The target is the flavin prenyltransferase UbiX: MYISRVFLGITGASGVIYGVKVLELLKKAGVEVHLSISKTAERVMRLETDYDVEEVKSLADYVWDEHDMTAPPASGSYPIDAVAIVPCSTKTLAAIANGITLNLITRAAEVGLKERRRVVLVIRESPLSLVHIRNMELATMAGAIVMPAAPGFYTRPKTLEELVTTFAGRVLDALGVKHSFTPRWRQAQ

The starting binder is a nanobody, numbered sequentially along its chain: QVQLQESGGGLVQAGGSLRLSCAASGSISNINATGWYRQAPGKQRELLASIYRSGRTIYADSVKDRFTISRDNAKNTVYLQINSLKPEDTAVYYCNSREYVRGGRNPDYWGQGTQVTVSS

Here is the predicted structure of the unmutated complex.
């Protein structure tokens, strides 16, 4: 089955621009997006970018408050096909890795894992502590795809937007969303 | 409710230009974004450009150097200028307006579409 409905969580870590670009690419690919942005991520967005948070939210098909545990993505019976958390804060990673439900975003990831759906966690943190590394191991063993925000340079990007787009295309690949927005290795000409 | 009416399509020779219009009426005060999409036969509808309430715009990479989205708030109309048209631009062009609603589905509204046909 192709991926038609994605939950996208944006949590409080540097690099919310990756989350916004993933949202844009998912919509361009015709995917129904259920978005939740944590309060901390909204603050980071205002600090790091010129984006208007309400404009970003209007791109999604559905927007759920991070504390709304009654929202459909909180239930395994609701047919979310894949989950992405971009960026995934180290707090959110720790909660997912250890089965702790902090909010709707961690719950959607838990549901994705227990239902054997693709769950992609984009980590932007450097350097890494042993606790961070262990939590990434635990999340991987639980079935998540842990994806450091470490974009490749094979496309020789000239702008920040090009670099971010290349990485976001890889996030779509990990989610199983077919697209042609970015060049592949050996196709970068 | 929000009603959208597209106009400005037609037959045009390759290399030509058209200006598409999307006139909005009804309960439009909560519209946060308006975008243009196209759908060629046998293909999925694709986003071309959006303009937000703030005036910020985004463009699909395939059209960003040829298409321009703009807005006239006095007429409640969003325009898409489509230049340097190619036969592969042949499609039905749709406008879509989207509200942001706290908690739940963001309502959206579609026009009926306007045909653009580019002859070689």
């Amino acid at each position: 089955m192709y991926i038609s409905r994605v939950f996208l969580g944006i949590t409080g870590a540097s690099g919310v621009i990756y989350g916004v670009k993933v949202l844009e690419l998912l919509k361009k690919a015709g995917v129904e997006v259920h978005l939740s942005i944590s309060k901390t991520a909204e603050r980071v967005m205002r600090l790091e970018t010129d984006y208007d948070v309400e404009e970003v939210k209007s791109l999604a098909d559905y927007v759920w408050d991070e504390h709304d545990m009654t929202a459909p993505p909180a239930s395994g019976s609701y047919p979310i096909d894949a989950v992405a958390i971009v960026p995934c804060s180290t707090k959110t990673l720790a909660a997912i890795a250890n089965g702790i439900t902090l909010n709707l975003i961690t719950r959607a990831a838990e549901v994705g894992l227990k239902e054997r759906r693709r769950v992609v966690l984009v980590i932007r943190e450097s350097p890494l502590s042993l606790v961070h590394i262990r939590n990434m191991e635990l999340a991987t063993m639980a079935g998540a795809i842990v994806m450091p925000a470490a974009p490749g340079f094979y496309t020789r990007p000239k702008t920040l937007e090009e670099l971010v787009t290349t990485f976001a295309g890889r996030v779509l690949d990990a989610l199983g969303v077919k697209h042609s927005f970015t060049p592949r290795w050996r196709q970068a000409q | 409710q929000v009603q959208l009416q597209e106009s400005g399509g037609g037959l045009v020779q390759a290399g030509g230009s058209l200006r598409l219009s999307c006139a909005a009426s009804g309960s439009i005060s909560n519209i946060n974004a308006t975008g243009w999409y196209r759908q060629a036969p046998g293909k999925q509808r694709e986003l071309l450009a959006s303009i937000y309430r703030s005036g910020r715009t985004i463009y699909a990479d395939s059209v960003k150097d040829r298409f321009t989205i703009s807005r006239d708030n006095a007429k409640n109309t969003v325009y898409l200028q489509i230049n340097s048209l190619k036969p592969e631009d042949t499609a039905v062009y749709y406008c879509n307006s989207r509200e942001y609603v706290r908690g739940g589905r963001n309502p959206d509204y579609w026009g009926q579409g306007t045909q653009v046909t580019v002859s070689s």

Every structure here is computed, and every statement about binding is a prediction drawn from a modelled interface rather than a measurement.

## Design 1: G103N

Problem: Which word fits the predicted binding after G103N in the binder's CDR3: stronger or weaker?

Solution: Stronger, so this becomes the current lead. Glycine only grazes target V63 and W64. Asparagine rests against W64 and hydrogen-bonds to D68 and the D65 backbone, so its amide seems well matched to this polar loop. Binder I58 also gains contact with target E24, and the binder's Y59 backbone bonds to target K28.

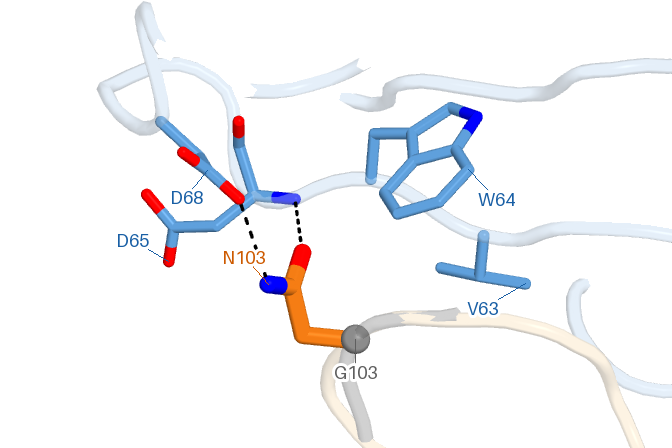
G103N beside target V63, W64, D65 and D68, with the old side chain gray, the new one orange and target residues blue. Dashes in these pictures mark polar contacts in a single prediction; the discussion ignores those that don't recur across predictions.

## Design 2: I28T, R56I

Problem: True or false: with I28T in CDR1 and R56I in CDR2, the binder is predicted to outperform the current lead.

Solution: False, it falls far short. Position 28 has no lasting target contact either way. Arginine 56 lies against target Y51, and isoleucine touches both D50 and Y51. These contacts do not explain the drop, though losing a positive charge near acidic residues may matter.

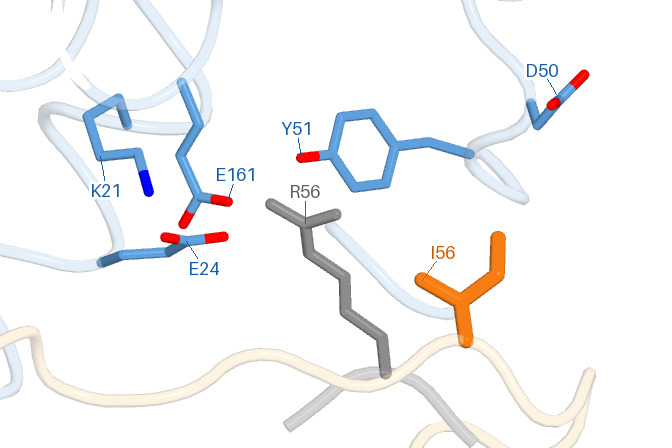
R56I with target E24, D50 and Y51.

## Design 3: A33L, R56I, E99I

Problem: If built, would a variant with A33L in CDR1, R56I and E99I in CDR3 be expected to beat the current lead?

Solution: Probably not; they would be even. Alanine 33 only brushes target S58, whereas leucine settles against S58 and L59. Isoleucine 56 keeps the Y51 contact, position 99 loses its faint touch on S58, and binder D61 loses its salt bridge to target K28. Gains and losses may cancel.

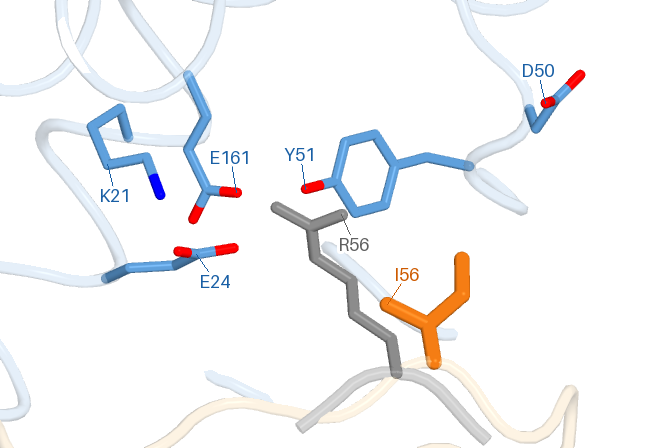
R56I near target E24, D50 and Y51.

## Design 4: R56K, R102S

Problem: Quick question: do R56K and the CDR3 mutation R102S improve predicted binding?

Solution: No, it gets worse. Lysine 56 trades target Y51 for a salt bridge with E24, while position 102 remains peripheral. The binder loses three other links: R53 to target E55, D61 to target K28, and R98 against target S58. The new salt bridge apparently cannot repay them.

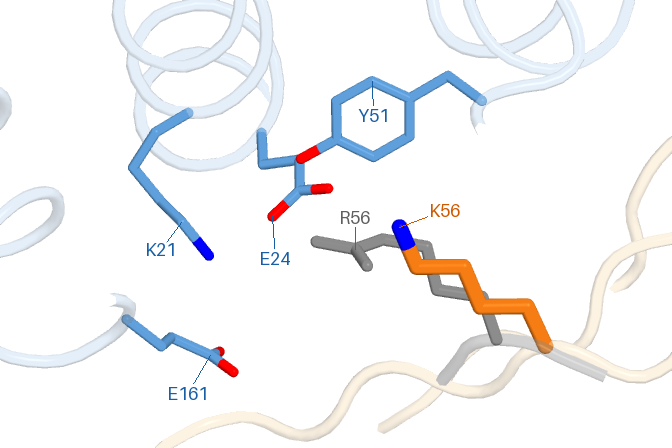
R56K with target E24 and Y51.

## Design 5: Y100E, N103K

Problem: Is predicted binding lower or higher after Y100E and N103K in CDR3?

Solution: Much lower. Glutamate 100 still lies on target E54, K57 and S58, but lacks tyrosine's V63 contact and hydrogen bond to K57. It also brings negative charge beside E54. Lysine 103 gives up the W64 contact and both of asparagine's hydrogen bonds. Either mutation could be costly.

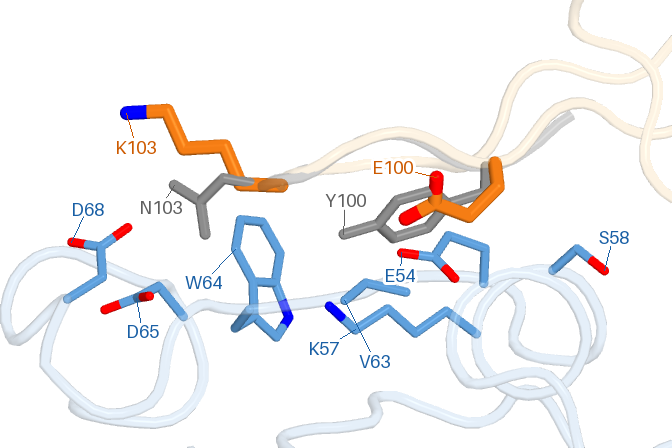
Y100E and N103K with target E54, K57, S58, W64, D65 and D68.

## Design 6: R56I

Problem: With R56I alone, would the binder be expected to lose grip on the target?

Solution: Yes, its grip would loosen greatly. Isoleucine makes no lasting contact here, and binder D61 loses its bridge to target K28. A short, branched side chain seems a poor substitute for arginine against target Y51. This mutation could account for design 2, and suggests that A33L or E99I compensated in design 3.

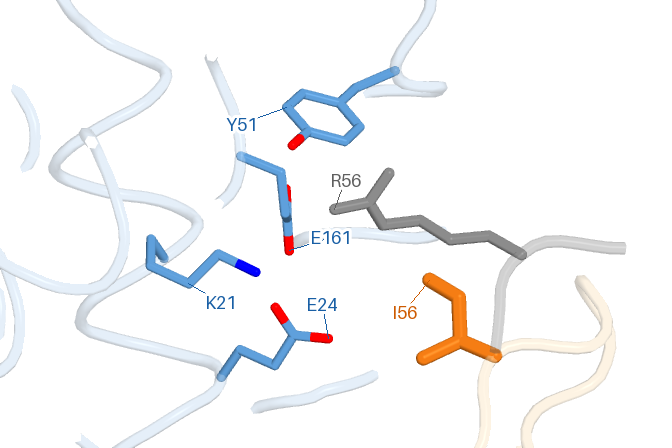
R56I among target K21, E24, Y51 and E161.

## Design 7: S54Y, N103T, G104P

Problem: Stronger or weaker: which describes predicted binding with S54Y in CDR2 plus N103T and G104P in CDR3?

Solution: Far weaker, and the model finds no reliable placement for the binder. In the current lead, S54 hydrogen-bonds to target E55, N103 engages the loop around target D65, and G104 pairs backbones with target V63. Proline lacks a backbone NH and might break that pairing, but all three sites change together.

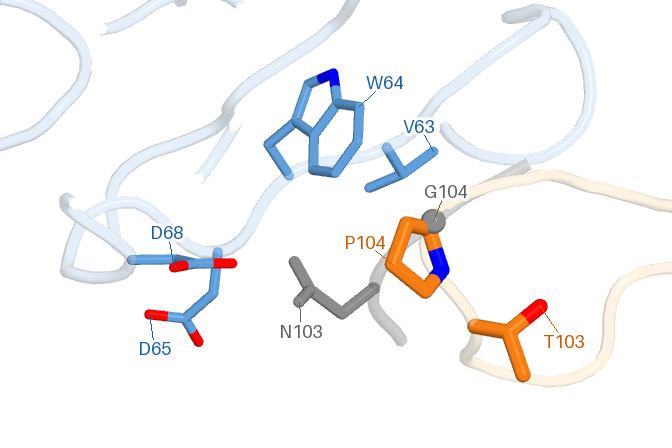
N103T and G104P with target V63, W64, D65 and D68.

## Design 8: R56K

Problem: True or false: R56K alone should outperform the current lead in the model.

Solution: False, it underperforms. Lysine only skims target D50 and Y51, while binder I58 leaves target E24 and binder D61 loses target K28. Positive charge is evidently not enough; arginine's longer reach and flat guanidinium group may suit the Y51 ring better.

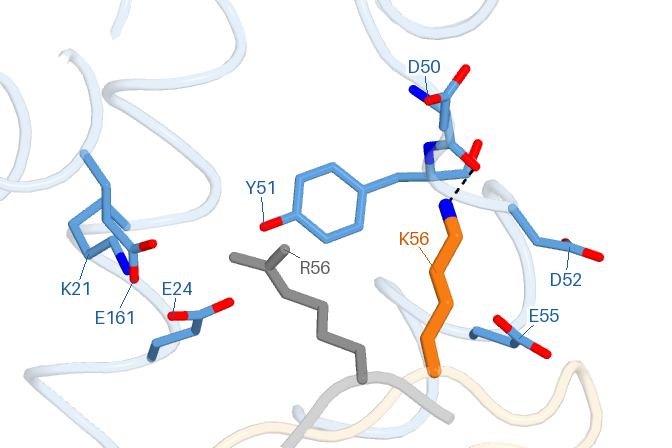
R56K near target E24, D50, Y51 and E55.

## Design 9: R53Y, R102E, N106F

Problem: Would a variant with R53Y in CDR2 and R102E and N106F in CDR3 be expected to beat the current lead?

Solution: Probably not; it would fall short. Position 53 loses target E55, and position 102 stays marginal. Phenylalanine 106 covers target K57, S58, A60 and V63 and keeps the backbone pairing with target D61, but cannot make asparagine's bonds to the K57 and A60 backbone. Binder R98 and Y100 also leave S58. Added bulk may not make up for lost hydrogen bonds.

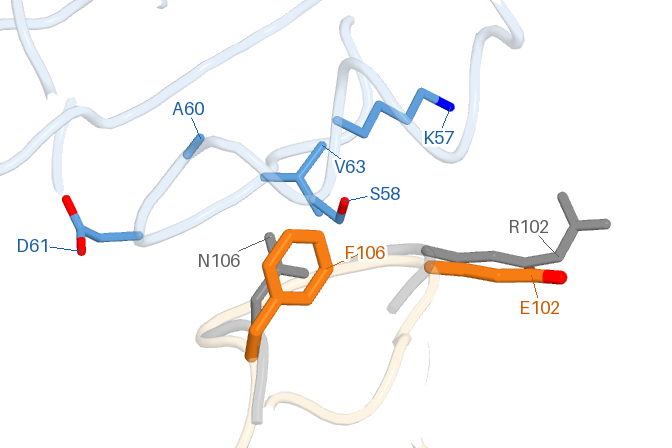
N106F and R102E with target K57, S58, A60, D61 and V63.

## Design 10: A33R, R53K

Problem: Do A33R and R53K make the modelled binder hold the target better?

Solution: No, it holds less well. Arginine 33 reaches target L59, placing a charged residue by a hydrophobic one, and position 53 loses its backbone bond to target E55. Binder Y100 leaves target S58. New links from binder N32 to S58 and R56 to E55 apparently do not compensate.

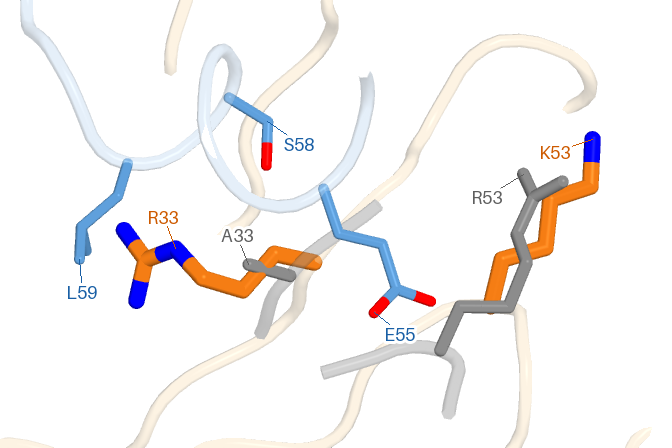
A33R and R53K with target E55, S58 and L59.

## Design 11: N32V, G104W, N106R

Problem: Does predicted binding end up lower or higher with N32V in CDR1 plus G104W and N106R?

Solution: Far lower, with no dependable docking position. The mutations disturb N32 against target S58, and both G104 and N106, which pair with the target backbone at V63 and D61. Large side chains may crowd this close approach, though no single mutation can be blamed.

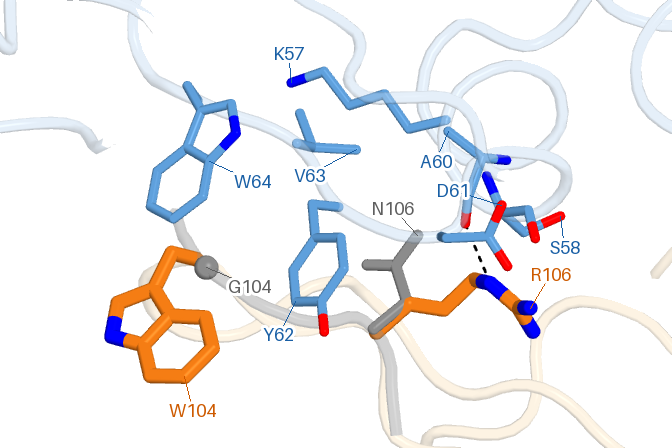
G104W and N106R with target K57, A60, D61 and V63.

## Design 12: R56D, Y59W, Y100R

Problem: Would R56D and Y59W in CDR2, together with Y100R, be predicted to loosen the binder's grip?

Solution: Yes, and the binder shifts position. Aspartate 56 meets the like charge of target E55, and position 59 loses its backbone bond to target K28. Arginine 100 forms a salt bridge with target E54 but abandons K57, S58 and V63. Binder N32 and Y52 gain hydrogen bonds, while binder R53 and S54 lose backbone bonds to E55 and the bridge to K28 breaks.

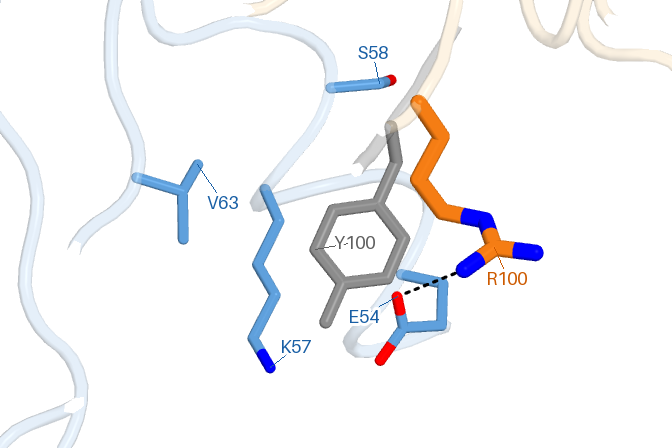
Y100R with target E54, K57, S58 and V63.

## Design 13: E99V

Problem: Pick the word for the E99V variant's predicted binding: stronger or weaker?

Solution: Weaker. Glutamate hardly reaches target S58, and valine makes no lasting contact. The binder's R53 backbone loses its bond to target E55. The local contacts explain little, so the effect may be indirect, through loop shape.

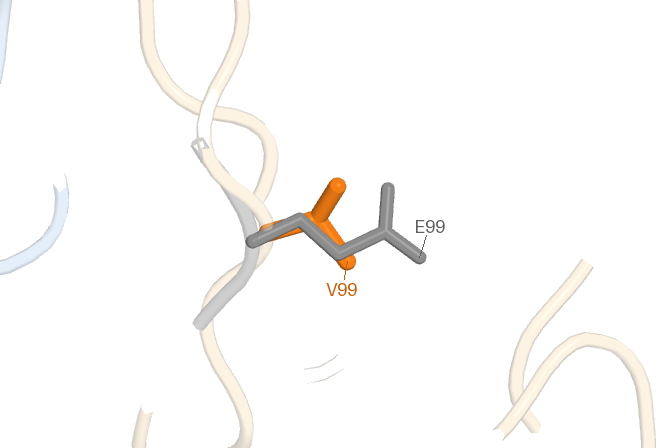
E99V, with no target residue close enough to be drawn.

## Design 14: I28T, A33L

Problem: True or false: the I28T and A33L variant is predicted to outperform the current lead.

Solution: True, and it becomes the current lead, with both mutations carried forward alongside G103N. Position 28 remains off the interface, while leucine 33 reaches target L59, which alanine does not. This hydrophobic pairing is the likelier cause and fits design 3, although A33L is not tested alone.

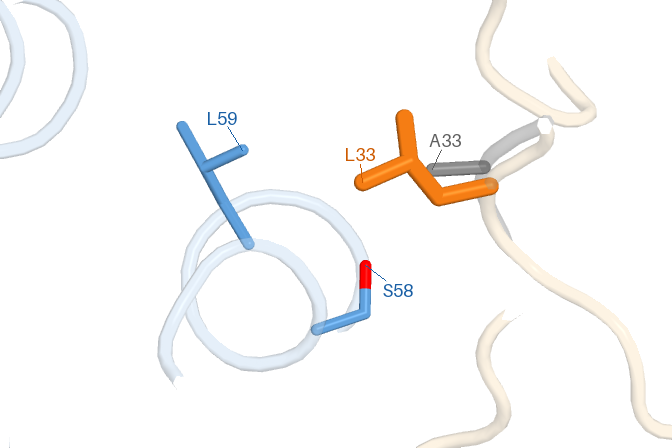
A33L with target S58 and L59.

## Design 15: Y52N, R98G, Y100V

Problem: Assuming it were built, would a variant with Y52N in CDR2 and R98G and Y100V in CDR3 beat the current lead?

Solution: Most likely yes, by prediction, so all three join the current lead. Asparagine 52 adds a hydrogen bond to target E55. Glycine 98 gives up arginine's backbone-directed hydrogen bonds and salt bridge to target D61, but removes a positive charge near target K27. Valine 100 still covers target E54, K57 and S58, without the hydrogen bond to K57.

Binder N32, L47 and I58 gain contacts with target S58, K27 and K28, respectively. Smaller side chains may let the surfaces close up, but the credit belongs to the group.

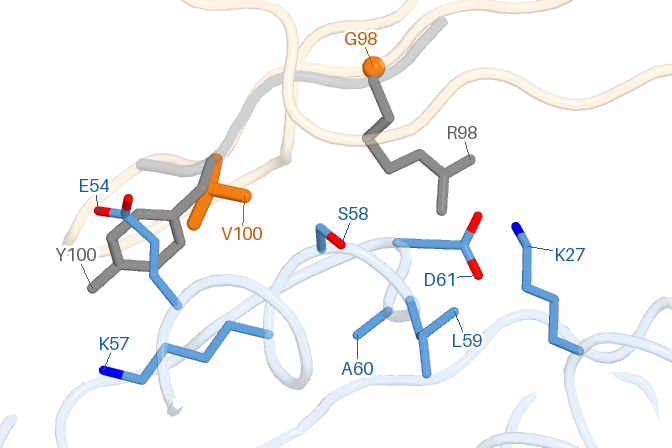
R98G and Y100V with target K27, E54, K57, S58 and D61.

## Design 16: N32G, R53S, R102Y

Problem: Is binding expected to improve with N32G, R53S and R102Y?

Solution: No, it is far worse, and the model cannot settle on a binding position. Binder R53 and R102 have only faint contacts in the current lead, whereas N32 rests on target S58. Glycine removes that side chain and may loosen CDR1, but the cause is not isolated.

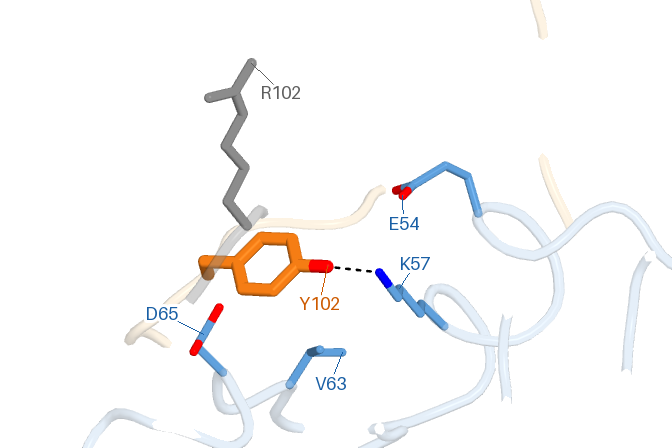
R102Y with target E54, K57, V63 and D65.

## Design 17: N32A, G104R, R105H

Problem: Lower or higher: where does predicted binding go after N32A and the CDR3 mutations G104R and R105H?

Solution: Much lower, again without a credible bound arrangement. Binder contacts with target S58, V63 and Y62, respectively, are all at stake. Every design that replaces N32 or G104 ends this way, though always with other mutations present.

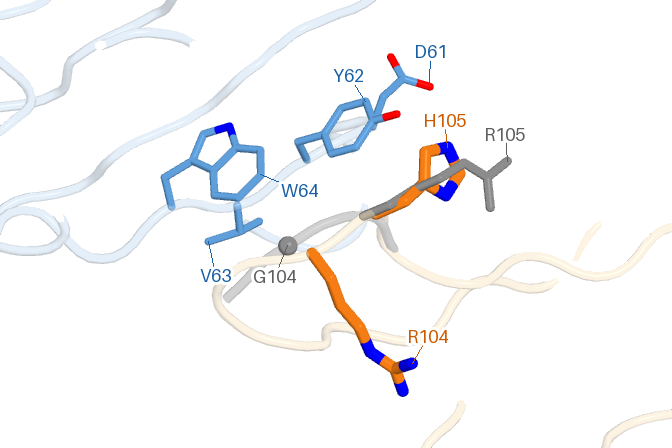
G104R and R105H with target D61, Y62, V63 and W64.

## Design 18: N106R

Problem: If the N106R variant were made, would it be expected to lose grip?

Solution: Yes, its grip would loosen. Arginine keeps the backbone links to target A60 and D61 and swaps the K57 bond for one to S58, but brings positive charge near target K27. Binder V100 loses target K57, while V101 gains V63. Repulsion and a poorer fit than compact asparagine are plausible causes.

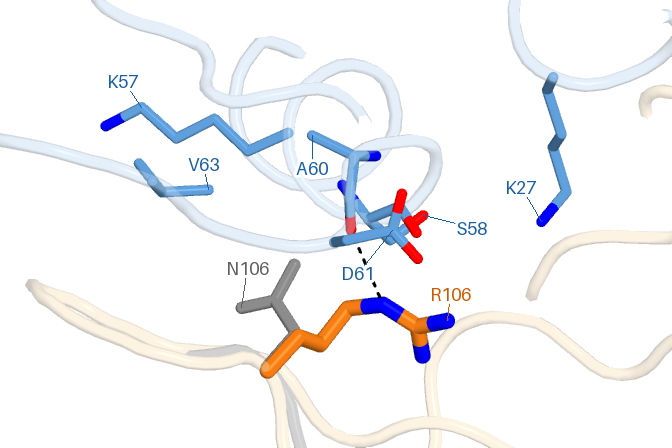
N106R with target K27, K57, S58, A60 and D61.

## What the target wants

Design 15 is the best overall and is predicted to bind far better than the starting nanobody. It carries I28T, A33L, Y52N, R98G, Y100V and G103N.

Its sequence is: QVQLQESGGGLVQAGGSLRLSCAASGSTSNINLTGWYRQAPGKQRELLASINRSGRTIYADSVKDRFTISRDNAKNTVYLQINSLKPEDTAVYYCNSGEVVRNGRNPDYWGQGTQVTVSS

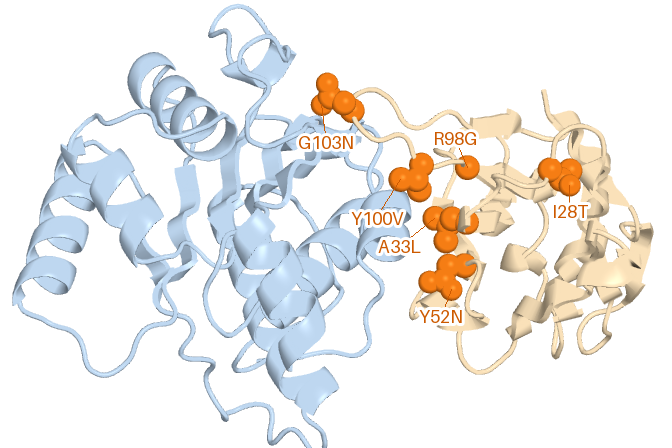
The whole final complex, with the target pale blue, the binder pale orange and side chains that differ from the start as orange spheres.

Along the target's D61 to D68 stretch, the predictions favor backbone pairing and compact amides. Binder G104 pairs with V63, R105 lies on Y62, and N106 bonds to the backbone of target K57, A60 and D61. Asparagine at 103, the only isolated improvement, engages target W64, D65 and D68.

On the target helix from E54 to L59, they favor modest hydrophobic side chains at binder positions 33 and 100, and small polar ones at 32, 52 and 54, the last two bonding to target E55. Arginine is preferred at 56, against target Y51. Binder L47, I58, Y59 and D61 hold the target helix bearing E24, K27 and K28, apparently helped by a small residue at 98.

The predictions argue against isoleucine or lysine at binder position 56, valine at 99 and arginine at 106. Less certainly, because the mutations come in groups, they disfavor replacing N32 or G104 and placing charge at 33 or 100. A new salt bridge does not appear to help when it costs the contacts around it.